The site on this Pseudomonas DUF7716 domain-containing protein posed a mixed chemical problem: acidic and basic side chains, which are costly to bury without partners, lay among aromatic and aliphatic ones. The binder was an antibody Fv. Everything said here about binding, structures and outcomes alike, came from computational prediction rather than measurement.

Target: MIRYKNFGSLLAEVDNLDKFGTLFACKSGWAEDPSNTEILLLLGDDELENLDESGNPVLANKYGASYFFDVEIFQSVIDLQRKNNSKSNVNDYIHAINYYLENDDFYEVT

Starting Fv: VH: QVQLVQSGAEVKKPGASVKVSCKASGYTFTNYDMNWMRQAPGQGLEWMGWIFPDGSGTTYADKFQGRVTFTLDTSISTAYMELSRLRSDDTAVYYCARPGEFISVALAYWGQGTLVTVSS VL: DVVMTQSPLSLPVTLGQPASISCRSSQSFSTGNRNHSLHWYLQKPGQSPQLLIYLKKLRDSGVPDRFSGSGSGTDFTLKISRVEAEDVGVYYCMQTAQRPPTFGQGTKLEIK

Predicted structure:
């Protein structure tokens, strides 16, 4: 498991993340202060398939985190935002992420 | 312009090994993973694995584990795939491919393919 | 491994007519937001595969807008609104939602 102390530290490593990993975060923390929310990267069957009764990884529950993104889709949101606006700032990425979470679709892709 | 140029066709006997090269140009070689696929005659595509040139790791598909080795020579921007203990059902066209600049999830650039024929 | 099943395997089409290719996965990608992890490639005769559609519905650069992708759950579709001679080849779907990435068996599009 890898812990990113805030969104900015995750974003700095986005291109190096394992595509088959899964990101976890505190949903209320992300909703109120996304920039400062800790994000967990879980990798491999031993971390991702050791589930509690609700279907969440035991390791993510230890830190009060729930499913956030599959790494592949997170990388895709970031990639598309870069393509649409090469001068994107952190708030632009947060907006694109929140759009995807709310709409199950990519922001301004067409 | 991004190009992946592969080594030429090879004919091998069962039990031998083959090493296919993939020379990259037109981009920073260490910024993108290299994927290997193969396509047997009259069949679909099969993913063999990937290698990250930044040293972060190598993954082989379970089917090829123990027989395939991916290596790099970053000084000449070249990736290699070596398949050992060849069998007749390893006859295929082998491809290298890398992701797009804004398309990390899909393979935007492909080599021309390398036919490997394993004849008994 | 996730098995991707394409239909039809052979698709003869009259020039200028629409074409539709189906791709079905052996299991749902729906644990998480992986419904978009489906891509389409065209392999023209004698060529390497080329990316057409990624993330279910996004066209790669230079791909004409007569190509469109859609789907949900286990069922995905590539549509060509008007088939042209240059569209001849084998179409493959590919899933990247689960390791290993897997391809469909291919659909050969021909002009009749």
């Amino acid at each position: 498991m890898i812990r990113y102390k805030n969104f900015g530290s995750l974003l700095a490593e986005v291109d190096n993340l394992d595509k088959f990993g899964t990101l976890f975060a505190c949903k209320s923390g992300w909703a109120e202060d996304p920039s400062n929310t800790e994000i967990l990267l879980l990798l491999g069957d031993d971390e991702l398939e050791n589930l509690d009764e609700s279907g969440n990884p035991v390791l993510a529950n230890k830190y009060g985190a729930s499913y956030f993104f599959d790494v592949e889709i997170f990388q895709s949101v970031i990639d598309l935002q870069r393509k649409n606006n090469s001068k994107s700032n952190v708030n632009d990425y947060i907006h694109a992420i929140n759009y995807y979470l709310e709409n199950d679709d990519f922001y301004e892709v067409t | 312009q991004v190009q992946l140029v592969q080594s030429g066709a090879e004919v091998k006997k069962p039990g031998a090994s083959v090493k296919v090269s993939c020379k990259a140009s037109g981009y920073t070689f260490t910024n993108y993973d290299m994927n290997w696929m193969r396509q047997a005659p009259g069949q679909g595509l099969e993913w063999m694995g990937w290698i990250f040139p930044d040293g972060s790791g190598t993954t082989y598909a379970d089917k090829f584990q123990g027989r395939v080795t991916f290596t790099l020579d970053t000084s000449i921007s070249t990736a290699y795939m070596e398949l050992s203990r060849l069998r007749s059902d390893d006859t295929a066209v082998y491809y290298c491919a890398r992701p797009g600049e804004f398309i990390s999830v899909a393979l935007a650039y492909w080599g021309q393919g390398t036919l490997v024929t394993v004849s008994s | 491994d996730v098995v991707m099943t394409q239909s039809p395997l052979s698709l003869p089409v009259t020039l200028g007519q629409p074409a539709s290719i189906s791709c079905r996965s052996s299991q749902s990608f729906s644990t998480g937001n992986r419904n978009h992890s489906l891509h389409w490639y065209l392999q023209k005769p004698g060529q390497s595969p080329q990316l057409l559609i990624y993330l279910k519905k996004l066209r790669d650069s230079g791909v004409p807008d007569r190509f469109s992708g859609s789907g949900s759950g286990t069922d995905f579709t590539l549509k060509i609104s008007r088939v042209e001679a240059e569209d001849v080849g084998v179409y493959y779907c590919m899933q990247t939602a689960q390791r290993p990435p897997t391809f469909g068996q291919g659909t050969k599009l021909e002009i009749k």

Residues were numbered sequentially along each chain, not by an antibody scheme. Binder residues carry a VH or VL label, and unlabelled residues belong to the target. Each round mutated the incumbent, the best design up to that point.

## Round 1

VL S37L + VL T96H was predicted to bind far more weakly than the starting design, which remained the incumbent. VL Ser37 in CDR-L1 and VL Thr96 in CDR-L3 had both hydrogen-bonded to Glu72. The variant could not be placed reliably on the target. Lost hydroxyls or added bulk may have been responsible, but the two mutations were not separated.

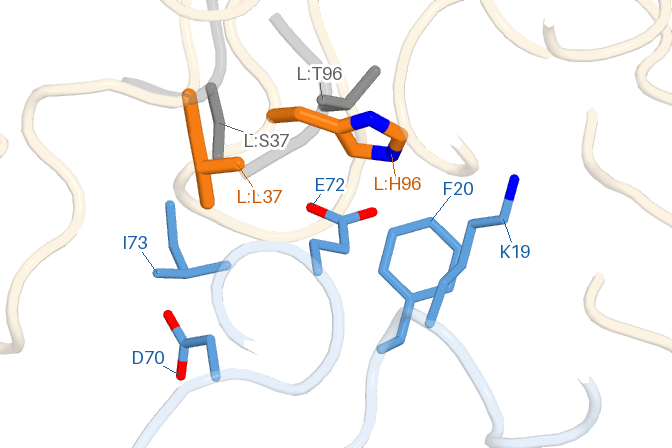
VL S37L + VL T96H near Lys19, Phe20, Glu72 and Ile73, with old side chains gray, new ones orange and target residues blue. These views use one predicted model apiece and draw its polar contacts as dashes; the discussion ignores those that don't recur across predictions.

## Round 2

VH S104R + VL K57V left the Fv better able to bind in the prediction and became the incumbent. In CDR-H3, VH Ser104 had hydrogen-bonded to Asp79 and, through its backbone, to Lys19. The arginine formed salt bridges with Asp15 and Asp79 and lay against Gln75, despite the like charge of nearby Arg82.

In CDR-L2, VL Val57 exchanged the lysine's salt bridge to Asp105 for nonpolar contact with Phe106. VL Leu58 also reached Phe106, and VL His36 engaged Asp104. Either mutation could have supplied the gain.

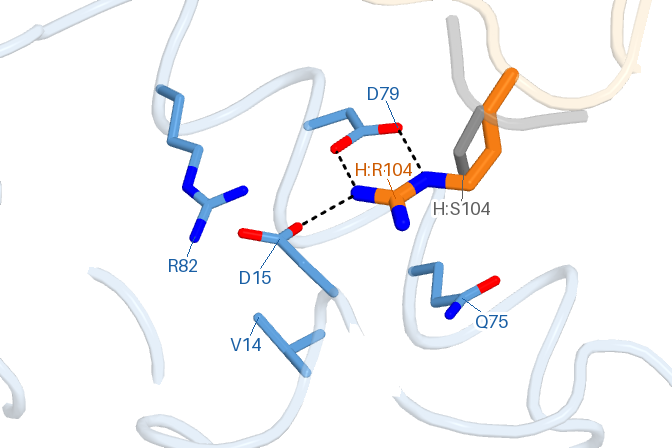
VH S104R with Asp15, Gln75, Asp79 and Arg82.

## Round 3

With VH R104H + VL L55Q, predicted binding went down sharply, and the incumbent stayed. No dependable binding geometry emerged. Histidine, shorter and mostly neutral, probably could not bridge Asp15 and Asp79, while glutamine put a polar amide where VL Leu55 of CDR-L2 had rested on Ser76 and Phe106.

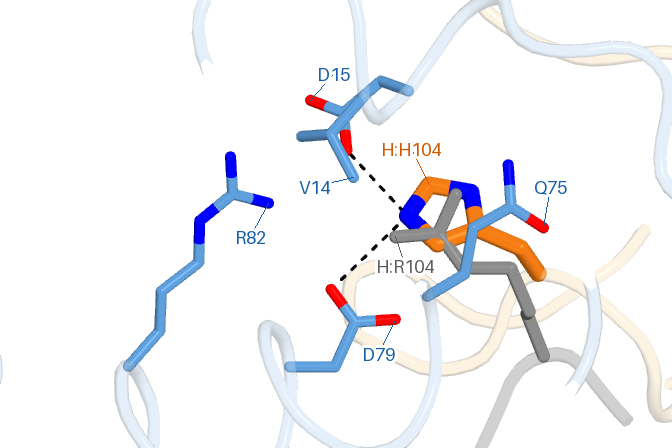
VH R104H with Asp15, Gln75 and Asp79.

## Round 4

For VL H36E + VL L58N, modelled binding suffered badly, and the pair was dropped. VL His36 in CDR-L1 had hydrogen-bonded to Tyr100 and the Asp104 backbone, and VL Leu58 had covered Leu80 and Phe106. The new complex was uncertain, but a carboxylate beside Asp104 and the loss of nonpolar cover were both plausible penalties.

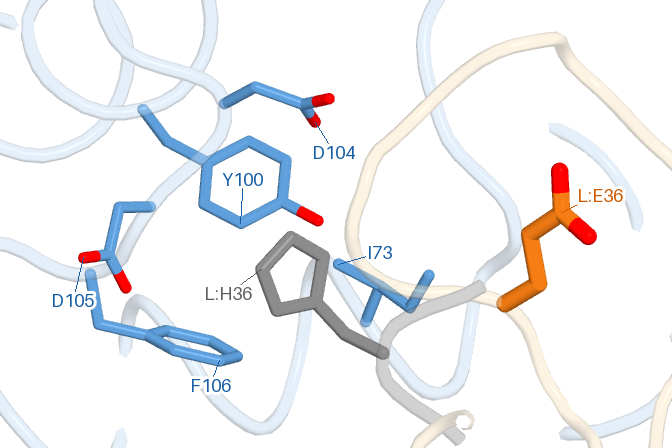
VL H36E with Tyr100, Asp104 and Phe106.

## Round 5

The VH R104Y variant was assessed next, and its expected binding was far weaker than the incumbent's. It had no well-defined position on the target. This single mutation isolated the value of the arginine, which was retained: a neutral ring presumably could not replace its salt bridges to Asp15 and Asp79.

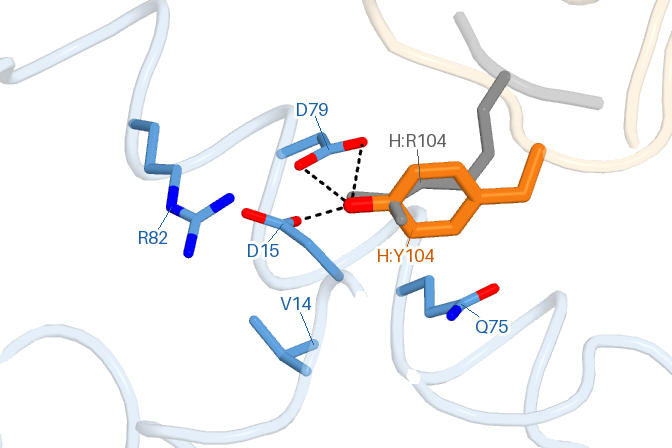
VH R104Y with Asp15, Asp79 and Arg82.

## Round 6

Much weaker binding was computed for VH R104S + VL L58Y, and neither was kept. Serine removed the charge facing the two aspartates, and tyrosine may have crowded Leu80 and Phe106. No trustworthy structure was available to apportion the loss, although serine had been compatible with an interface in the starting design.

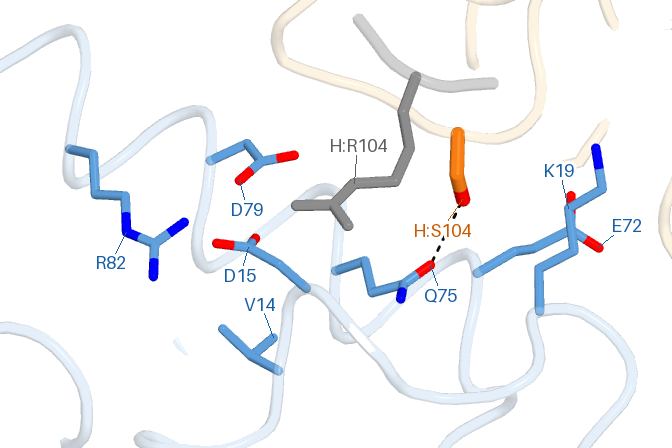
VH R104S with Asp15, Lys19 and Asp79.

## Round 7

VH R104F + VL N33H was predicted to bind far more weakly than the incumbent and was set aside. VL Asn33 in CDR-L1 had hydrogen-bonded to Tyr67 and Tyr100 and touched Ile73. The variant's contacts were unresolved. Losing the arginine could have sufficed, so little could be concluded about the histidine.

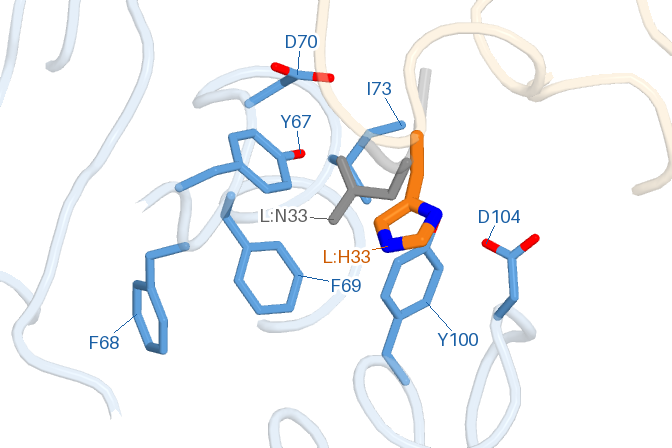
VL N33H with Tyr67, Ile73 and Tyr100.

## Round 8

VL L58R was expected to leave the Fv less able to bind and was not adopted. The leucine had lain against Leu80 and Phe106, whereas arginine only grazed Asp105. A marginal approach to an acid apparently did not repay the lost hydrophobic packing.

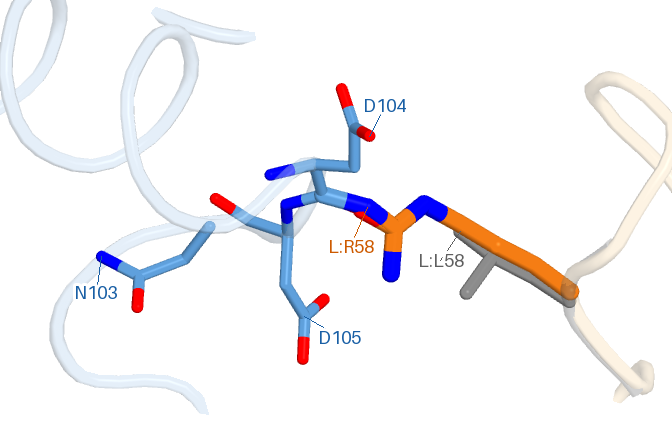
VL L58R near Asn103, Asp104 and Asp105, with the old binder laid onto the new pose.

## Round 9

With VH V105Q, computed binding fell steeply, leaving the incumbent in place. VH Val105 in CDR-H3 had sat against Glu72, and the variant found no convincing placement. The longer, polar glutamine may have fitted poorly in a space suited to a compact side chain.

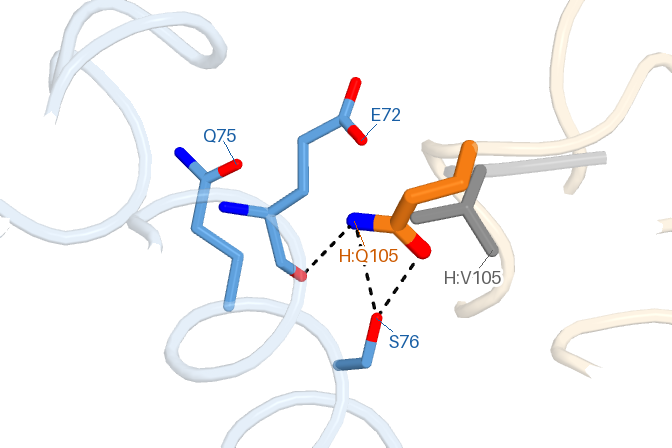
VH V105Q with Glu72, Gln75 and Ser76.

## Round 10

For VL N33Q, predicted binding improved, giving a new incumbent. Glutamine kept the hydrogen bond to Tyr67 and the packing with Ile73 and Tyr100, although the backbone hydrogen bond to Tyr100 disappeared. It added hydrogen bonds to the backbones of Phe68 and Asp70, and packing with Tyr67 and Phe69. One extra methylene seemingly brought the amide within reach of this strand. Nearby, VL Thr31 gained a hydrogen bond to Asp70, while VL His36 lost its bond to Asp104.

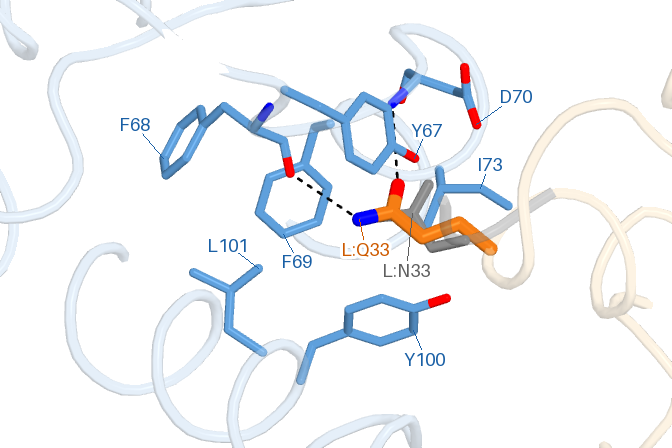
VL N33Q with Tyr67, Phe68, Phe69 and Asp70.

## Round 11

The VL T31F + VL T96H variant had far weaker modelled binding than the incumbent and was discarded. VL Thr31 in CDR-L1 had hydrogen-bonded to Tyr67 and Asp70, but phenylalanine merely brushed Asp70. VL His96 lost the threonine's bond to Glu72 and only skimmed Lys19, Phe20 and Glu72. Both mutations thus replaced a small, bonded hydroxyl side chain with a poorly engaged ring.

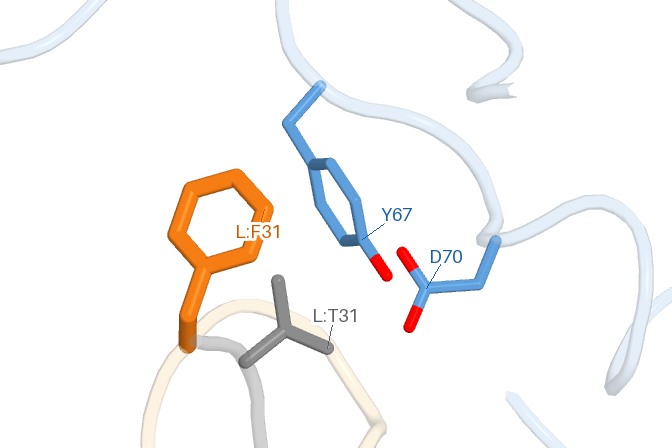
VL T31F with Tyr67 and Asp70.

## Round 12

Weaker binding was computed for VH F102D, so the incumbent stood. VH Phe102 in CDR-H3 had lain across Arg82 and Lys83. Aspartate touched only Lys83 and formed no salt bridge, suggesting that these basic residues served better as a packing surface than as charge partners.

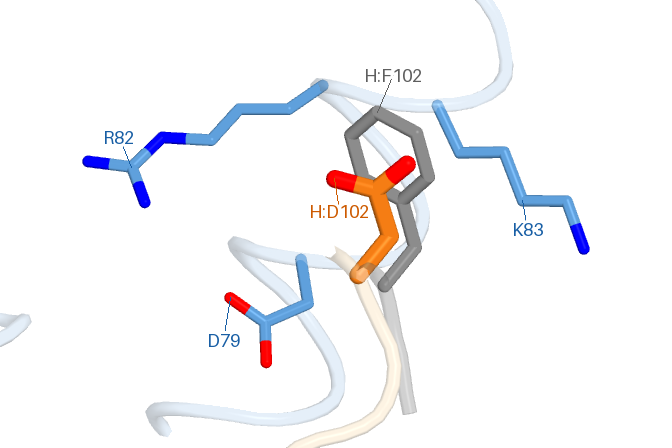
VH F102D with Asp79, Arg82 and Lys83.

## Round 13

VH F102Y + VL R99H was predicted to bind more strongly than the incumbent and replaced it. Tyrosine preserved the ring's packing with Arg82 and Lys83. In CDR-L3, VL Arg99 had touched Phe20, whereas histidine made no lasting contact. VL Leu58 gained Glu108, and VH Trp50 lost Phe20. These contacts did not clearly explain the improvement, and neither mutation was tested alone.

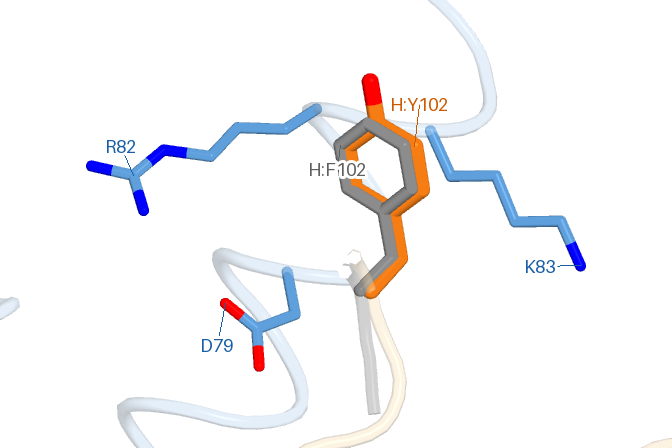
VH F102Y with Asp79, Arg82 and Lys83.

## Round 14

VH Y102S + VL T31I was expected to leave the Fv much less able to bind and was rejected. Its placement was unreliable. Serine removed the ring lying on Arg82 and Lys83, and isoleucine removed the hydroxyl bonded to Asp70. Either loss could have mattered.

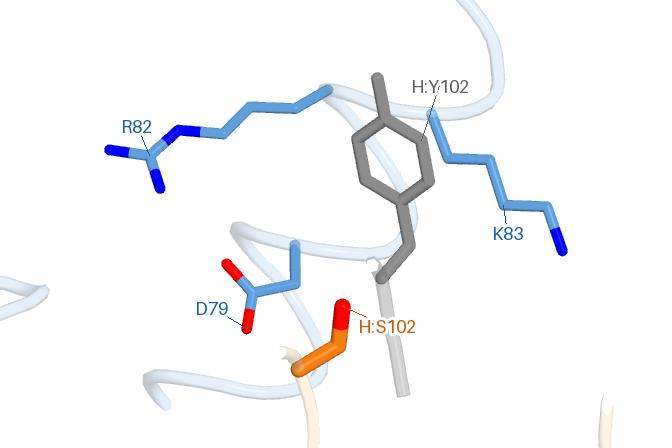
VH Y102S with Asp79, Arg82 and Lys83.

## Round 15

With VL S37L, predicted binding went up, and the mutation was carried forward. By this stage VL Ser37 scarcely reached Glu72 and Ile73. Leucine settled against Ile73, a hydrophobic contact that apparently outweighed the loss of packing between VH Val105 and Glu72. This cast suspicion on VL T96H in round 1, although the background differed and the serine had then held a hydrogen bond.

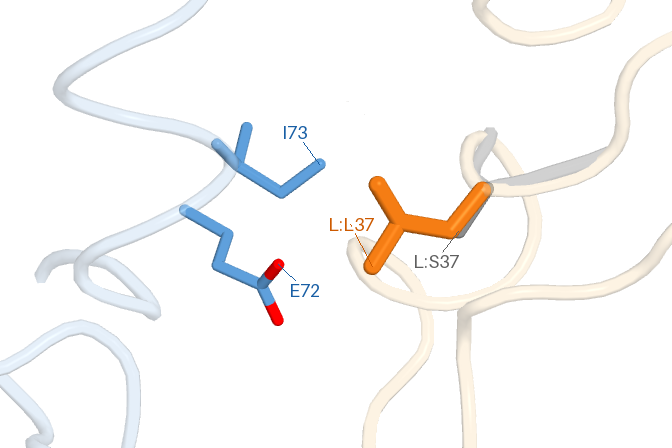
VL S37L with Glu72 and Ile73.

## Round 16

For VL L55F, modelled binding suffered greatly, and the leucine was retained. Phenylalanine still met Ser76 and Phe106 and added Ile73, but VL Thr31 lost a hydrogen bond to Tyr67 and VL Leu58 lost contact with Glu108. The larger ring may have displaced its neighbours, though these changes hardly accounted for the size of the drop.

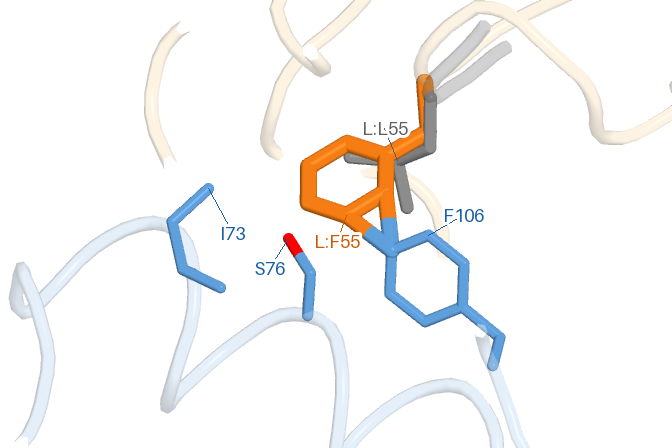
VL L55F with Ile73, Ser76 and Phe106.

## The resulting design

The round 15 design was the best overall, carrying VH F102Y + VH S104R + VL N33Q + VL S37L + VL K57V + VL R99H. Its predicted binding was far better than that of the start, and its interface was modelled with confidence.

Final Fv: VH: QVQLVQSGAEVKKPGASVKVSCKASGYTFTNYDMNWMRQAPGQGLEWMGWIFPDGSGTTYADKFQGRVTFTLDTSISTAYMELSRLRSDDTAVYYCARPGEYIRVALAYWGQGTLVTVSS VL: DVVMTQSPLSLPVTLGQPASISCRSSQSFSTGQRNHLLHWYLQKPGQSPQLLIYLKVLRDSGVPDRFSGSGSGTDFTLKISRVEAEDVGVYYCMQTAQHPPTFGQGTKLEIK

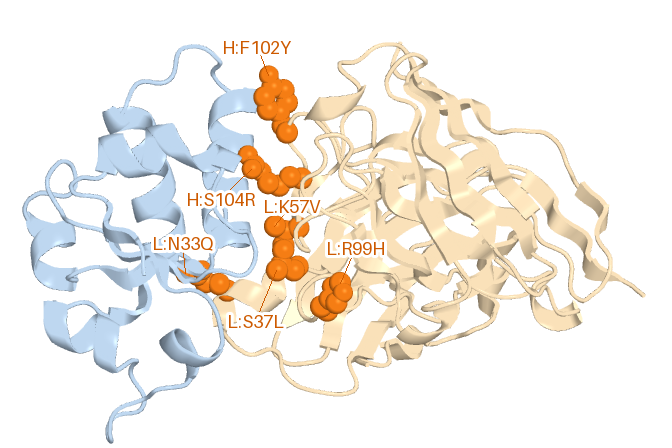
The final complex, with the target pale blue, the binder pale orange and side chains that differ from the start as orange spheres.

## What the predictions favored

In CDR-H3, the predictions favored VH Arg104 to bridge Asp15 and Asp79, an aromatic ring at VH 102 against Arg82 and Lys83, and valine over glutamine at VH 105. VH Trp50 of CDR-H2, never varied, covered Lys19 and Phe20 in the final model.

CDR-L1 supplied polar contacts: VL Thr31 and VL Gln33 bonded to the strand from Tyr67 to Asp70, VL Arg34 paired with Glu72, and VL His36 bonded to Tyr100 and Asp104. Aliphatic side chains suited the nonpolar surface, with VL Leu37 on Ile73 and VL Leu55, VL Val57 and VL Leu58 around Phe106.

The predictions disfavored giving up VH Arg104, enlarging VL Leu55 to phenylalanine, and trading packing for charge at VH 102 or VL 58, even with an opposite charge nearby. Bulky replacements for VL Thr31 and VL Thr96 also appeared best avoided, although that evidence came only from paired mutations.